The target is a bacterial YdhG-like domain-containing protein.

Target sequence: MTRYIMTEAEKENLINLLDSLVMAAVPKASKVAKYGGTLYTLKPDEKEGQFCGVFPYKAHVQLSFAHGASLDDPDGLLEGGGKFRRHLTYKSTDDVDANVVKRFCKAAIKL

Starting minibinder sequence: SEMSADERLEFVAELAFSAEELRNNPELGARILDFIRRVAEESDDPRERRRLRQIRRQFKRDLREALRRSGNAAAAAYQ

The predicted pose of the binder on its target:
């Protein structure tokens, strides 16, 4: 039995932690359900207003940044190879660095 | 070798977001809708198929709305 399939409770705790950190960093964000996850946006009527999203999968949860390729990332924490999007990957609440999440969210809304 | 269900869903979601940013390109949108359909048809996992079909439906709605807002007549093809 492997440990890389998260229980539903573990996944929900991680989603809730990430949500609380995003909302703490950007209290005015609106939430929109899209493509299997929750998008956070300052302009809910425009797709260009999204800045990040939380996407739960079977074995992990991603915090994805719509324009992550444009964010300063001196420690190389962001993952992904898309033209614009980058993400952070979490397998437990213990993996979450609150300051990193808030820093990237605050940077993302200033782009 | 075969991608995991998580890897397929991640790829499809990223593709949908990337194509949505090209909101005035109905030909690309149609190709992506067809690609997502094929990935769903080839999946052995009913939960993955359900999620892929949900993503496809949502992308189709988003593409239609983006085309409608830009005044592009192609929006009618995505009703």
């Amino acid at each position: 039995m492997t440990r890389y399939i998260m229980t539903e409770a573990e996944k929900e705790n991680l989603i809730n932690l990430l949500d609380s950190l995003v909302m703490a960093a950007v209290p005015k964000a609106s939430k929109v359900a899209k493509y299997g996850g929750t998008l956070y946006t300052l302009k809910p009527d425009e797709k260009e207003g999204q800045f990040c999203g939380v996407f739960p999968y079977k074995a992990h949860v991603q915090l994805s940044f719509a324009h992550g390729a444009s964010l300063d990332d001196p420690d190389g924490l962001l993952e992904g190879g898309g033209k614009f999007r980058r993400h952070l990957t979490y397998k437990s609440t213990d993996d979450v660095d609150a300051n990193v999440v808030k820093r990237f969210c605050k940077a993302a809304i200033k782009l | 070798s075969e991608m995991s269900a998580d890897e397929r869903l991640e790829f499809v979601a990223e593709l949908a977001f990337s194509a949505e940013e090209l909101r005035n390109n109905p030909e690309l949108g149609a190709r992506i809708l067809d690609f997502i359909r094929r990935v769903a048809e080839e999946s052995d996992d009913p939960r993955e198929r359900r999620r892929l079909r949900q993503i496809r439906r949502q992308f189709k709605r988003d593409l239609r709305e983006a085309l409608r807002r830009s005044g592009n007549a192609a929006a009618a093809a995505y009703q």

All structures and outcomes here are computational predictions, with no experimental measurements behind them.

## Variant 1

Problem: The starting design is the first reference. How does A16L/F17Y, in binder helix 1, compare?

Solution: It is inferior by the score. Originally, A16 rests against target Y35, and F17 against target K34, Y35, L39, F55 and R85. The variant cannot be placed confidently. Extra bulk or a buried hydroxyl might disturb this largely hydrophobic patch, but neither swap is isolated.

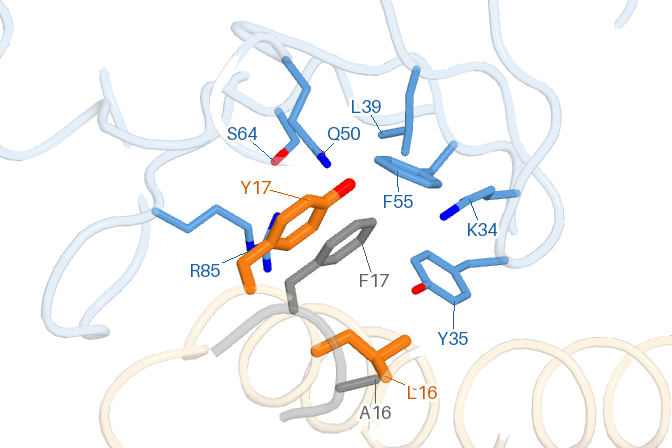
A16L/F17Y near target Y35, L39 and F55, with old side chains gray, new ones orange and target residues blue. The close-ups each come from a single predicted structure, whose polar contacts are dashed; the text follows the consensus of the predictions, so the two can differ.

## Variant 2

Problem: What happens with F17Y/R69Q, which pairs the tyrosine with a helix 3 swap?

Solution: The variant is inferior, and its pose is uncertain. Binder R69 only grazes the target in the reference, so suspicion falls on F17Y, shared with variant 1, although it is never tested alone.

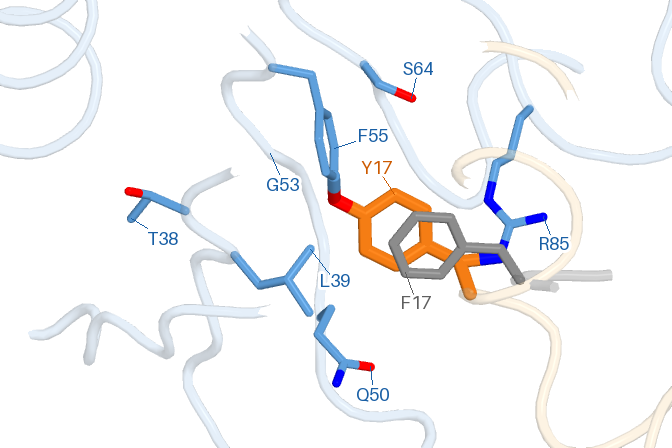
F17Y near target L39, F55 and R85.

## Variant 3

Problem: How does E10L/R69H, in helices 1 and 3, fare?

Solution: By the score it is far inferior. Binder E10 lies against target Y57 and Q62 and hydrogen-bonds to H60. Leucine cannot make that bond, which may explain why no reliable pose emerges, though R69H could contribute.

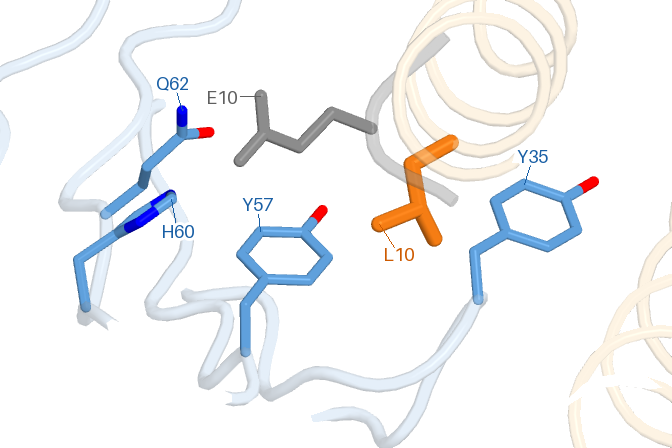
E10L laid onto the earlier pose, near target Y57, H60 and Q62.

## Variant 4

Problem: What does Q58D/L67F, both in helix 3, do?

Solution: It is superior and becomes the reference. Binder D58 keeps the glutamine's packing on target K34 and Y35 and its hydrogen bond to the Y35 backbone, losing the one to A33. A negative charge plausibly suits the neighboring lysine.

Position 67 has no lasting target contact with either residue. Elsewhere, binder A5 meets target K58, binder R51 meets target G36, and binder D62 forms a salt bridge with target K47. The credit cannot be divided between the swaps.

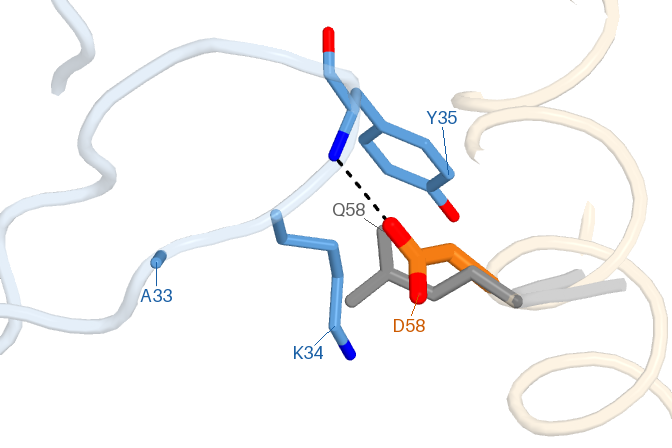
Q58D beside target A33, K34 and Y35.

## Variant 5

Problem: Is Q54I, in helix 3, a gain or a loss?

Solution: This swap is superior by the score and is carried forward. The glutamine has no stable contact, whereas isoleucine packs against target Y35. Hydrophobic cover for that ring probably outweighs the loss of binder A5's packing on target K58.

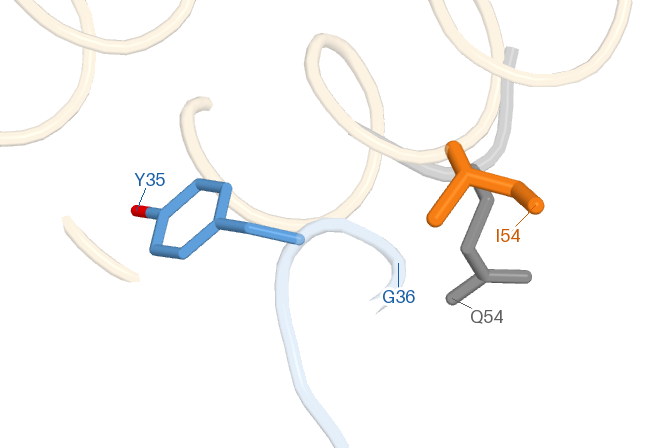
Q54I beside target Y35 and G36.

## Variant 6

Problem: How does A16K, in helix 1, compare with the reference?

Solution: It is far inferior. Binder A16 sits against target Y35, and with lysine there the model finds no dependable pose. Together with variant 1, this suggests little room for a larger side chain.

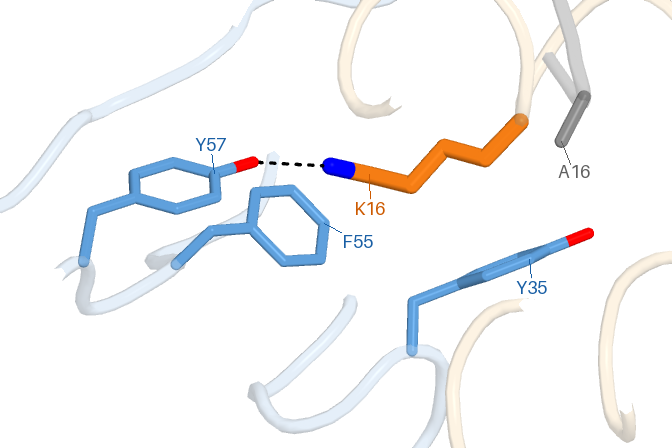
A16K near target Y35, F55 and Y57.

## Variant 7

Problem: What follows from R23Q/S70A/A73P, in a loop, helix 3 and helix 4 respectively?

Solution: A superior score makes this the reference. None of these positions holds a target contact in either design. Binder E20 is no longer close to the like-charged target E48, which may ease repulsion, but the contacts single out no swap.

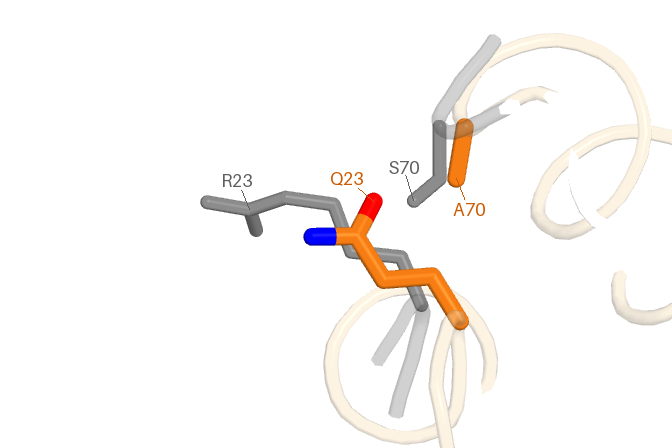
R23Q/S70A, with no target residue close enough to draw.

## Variant 8

Problem: Does A5S, early in helix 1, matter?

Solution: The variant is superior and is kept. Alanine only brushes target K58, while serine packs against it. A small polar group may suit that exposed lysine, although no hydrogen bond is seen.

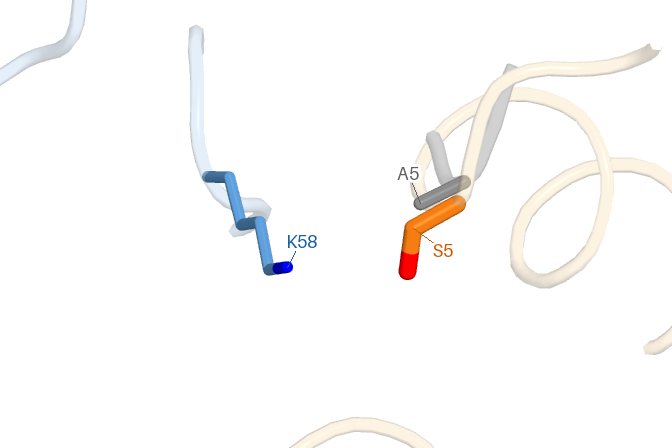
A5S beside target K58.

## Variant 9

Problem: How does F17T/D45N, in helix 1 and a loop, perform?

Solution: It comes out inferior by the score. Binder F17 reaches target Y35, F55 and R85, but the smaller threonine retains only R85. Neutral N45 also loses the aspartate's salt bridge to target K58. Either loss could be responsible.

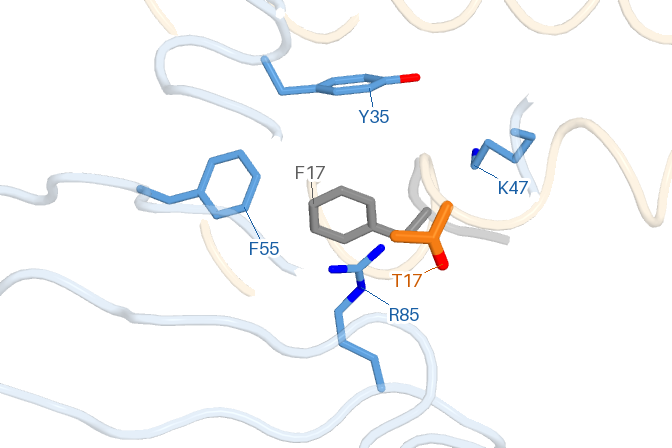
F17T near target Y35, F55 and R85.

## Variant 10

Problem: What is the effect of A16V/D58I, in helices 1 and 3?

Solution: The result is far inferior, with no trustworthy pose. Branched valine may crowd target Y35 where alanine fits. Isoleucine gives up binder D58's charge near target K34 and its side chain's ability to hydrogen-bond to the Y35 backbone. Their separate costs are unknown.

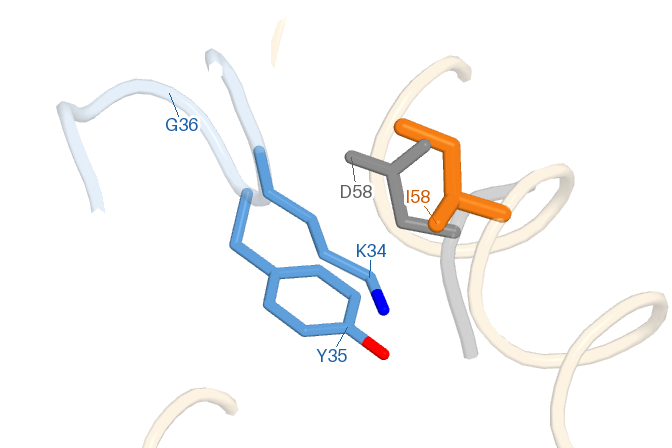
D58I beside target K34, Y35 and G36.

## Variant 11

Problem: Where does A13V/P26A, in helices 1 and 2, stand?

Solution: It is superior by the score and takes over as the reference. Binder A13 scarcely reaches target Y57, whereas V13 packs on Y35. Position 26 stays out of steady contact.

Binder E14 gains packing on target R85, binder F17 gains target L39, and the backbone of binder A16 hydrogen-bonds to target Y35. Valine may seat the helix better, though P26A could also help.

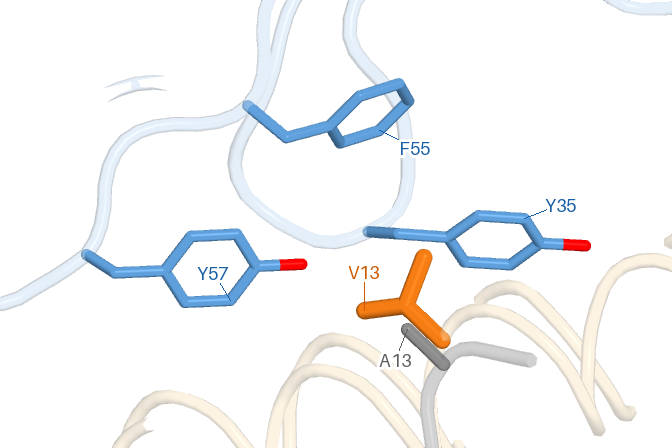
A13V near target Y35, F55 and Y57.

## Variant 12

Problem: What comes of V39L/E42R, both in helix 2?

Solution: The score is about level, so the reference stays. Neither binder position engages the target before or after, which probably explains why even a charge reversal is tolerated.

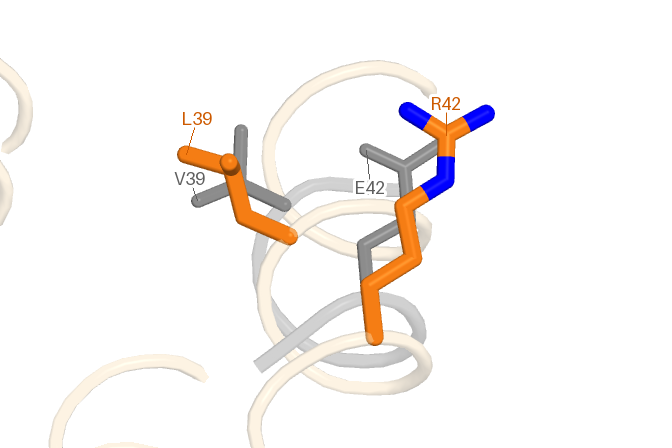
V39L/E42R, with no target residue in drawing range.

## Variant 13

Problem: How does V12A/A77L, in helices 1 and 4, rank?

Solution: It is comparable to the reference and is not adopted. Neither position contacts the target steadily. Binder S5 regains packing on target K58, while binder E14 loses target R85.

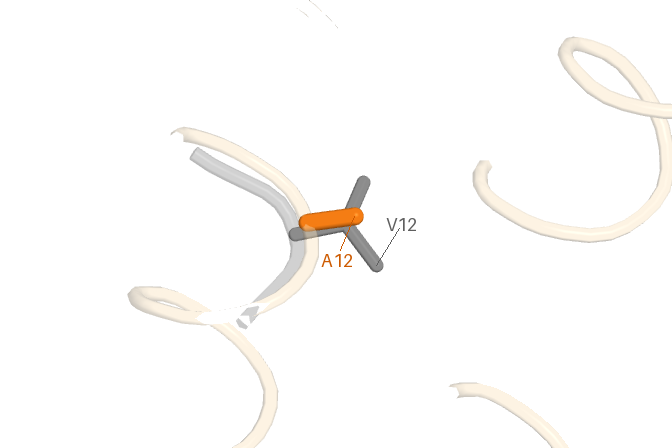
V12A, with no target residue near enough to show.

## Variant 14

Problem: What does lengthening an acid in helix 1 with D6E do?

Solution: By the score, the swap is inferior. Binder D6 packs on target Y57, K58 and H60 and hydrogen-bonds to the backbone of K58 and A59. Glutamate keeps all this, adding packing on A59 and a hydrogen bond to H60.

However, binder V13 moves from target Y35 to Y57, and binder E14 loses target R85. The longer side chain may nudge the helix, so local gains need not improve the whole interface.

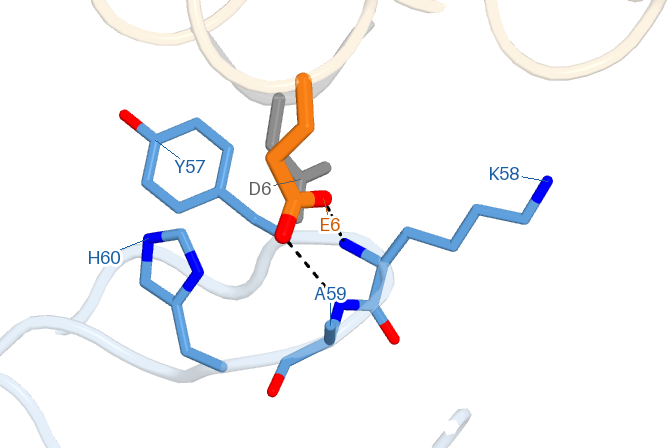
D6E beside target Y57, K58, A59 and H60.

## Variant 15

Problem: How does D6M/L9K, both in helix 1, turn out?

Solution: This pair is far inferior. Methionine keeps none of binder D6's hold on the target's Y57 to H60 loop, and lysine hardly reaches target Y57, where L9 packs.

The pose shifts: binder F17 picks up target A66, V13's packing and A16's hydrogen bond to target Y35 disappear, and binder E14 leaves target R85. The swaps together seem to remove an anchor.

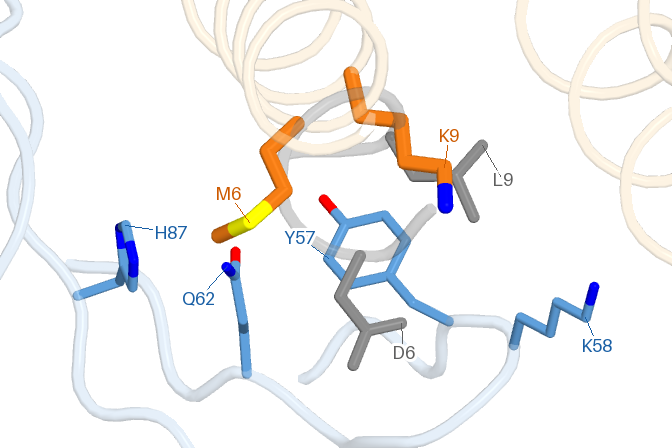
D6M/L9K near target Y57, K58 and Q62, with the old binder laid onto the new pose.

## Variant 16

Problem: What about V12A/F35Y/A77L, in helices 1, 2 and 4?

Solution: It roughly ties with the reference, which stands. None of these binder positions makes a lasting target contact. As in variant 13, binder S5 gains target K58 and binder E14 loses target R85, so the added helix 2 hydroxyl appears to matter little.

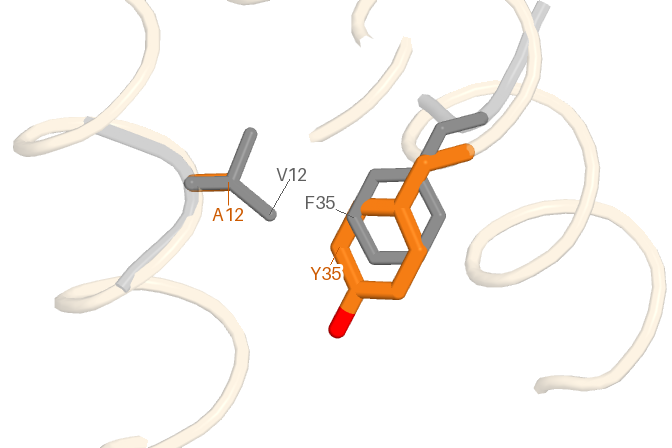
V12A/F35Y, with no target residue close enough to draw.

## Variant 17

Problem: How does V12A/V39L, in helices 1 and 2, compare?

Solution: The score is essentially unchanged, and the reference remains. Both binder positions stay clear of steady target contact. Binder E14 again loses target R85, suggesting that this contact is dispensable.

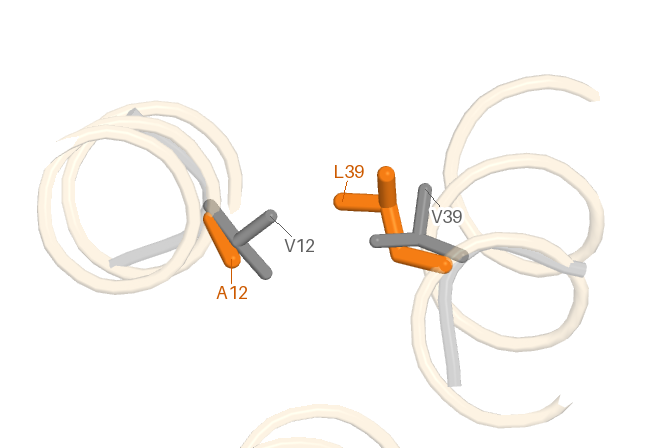
V12A/V39L, with no target residue in drawing range.

## What the target wants

The best design is variant 11, carrying A5S/A13V/R23Q/P26A/Q54I/Q58D/L67F/S70A/A73P. It is far superior to the start by the score, and its interface is predicted with confidence.

Final sequence: SEMSSDERLEFVVELAFSAEELQNNAELGARILDFIRRVAEESDDPRERRRLRIIRRDFKRDLREAFRRAGNPAAAAYQ

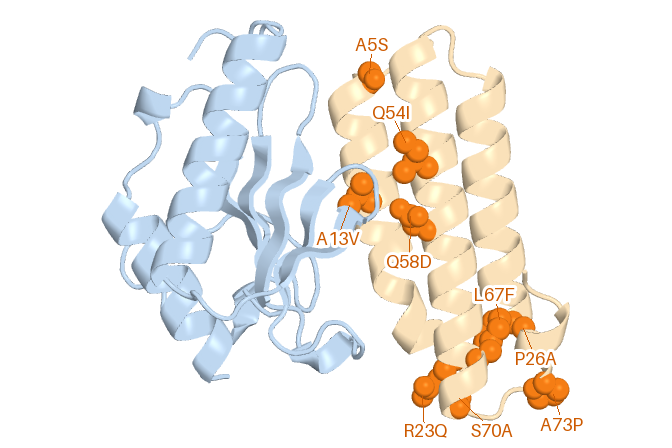
The final complex, with the target pale blue, the binder pale orange and side chains that differ from the start as orange spheres.

The predictions favor surrounding target Y35 with hydrophobic side chains from binder helices 1 and 3: valine at 13, a small alanine at 16, isoleucines at 54 and 55, and phenylalanine at 17, which also reaches target L39, F55 and R85. Polar binder residues border this patch. D58 and R51 hydrogen-bond to the Y35 backbone, while D62 bonds to Y35 and forms a salt bridge with target K34.

At the target's Y57 to H60 loop, the predictions favor a short acid at binder position 6, leucine at 9 against Y57, glutamate at 10 for H60, and aspartate at 45 opposite K58. Serine at 5 helps, though its contact comes and goes.

The models argue against enlarging binder A16 or lengthening D6. On the evidence of combined swaps, they also disfavor tyrosine or threonine at 17, lysine at 9, loss of the charge at 45, and hydrophobic replacements for the acids at 6, 10 and 58.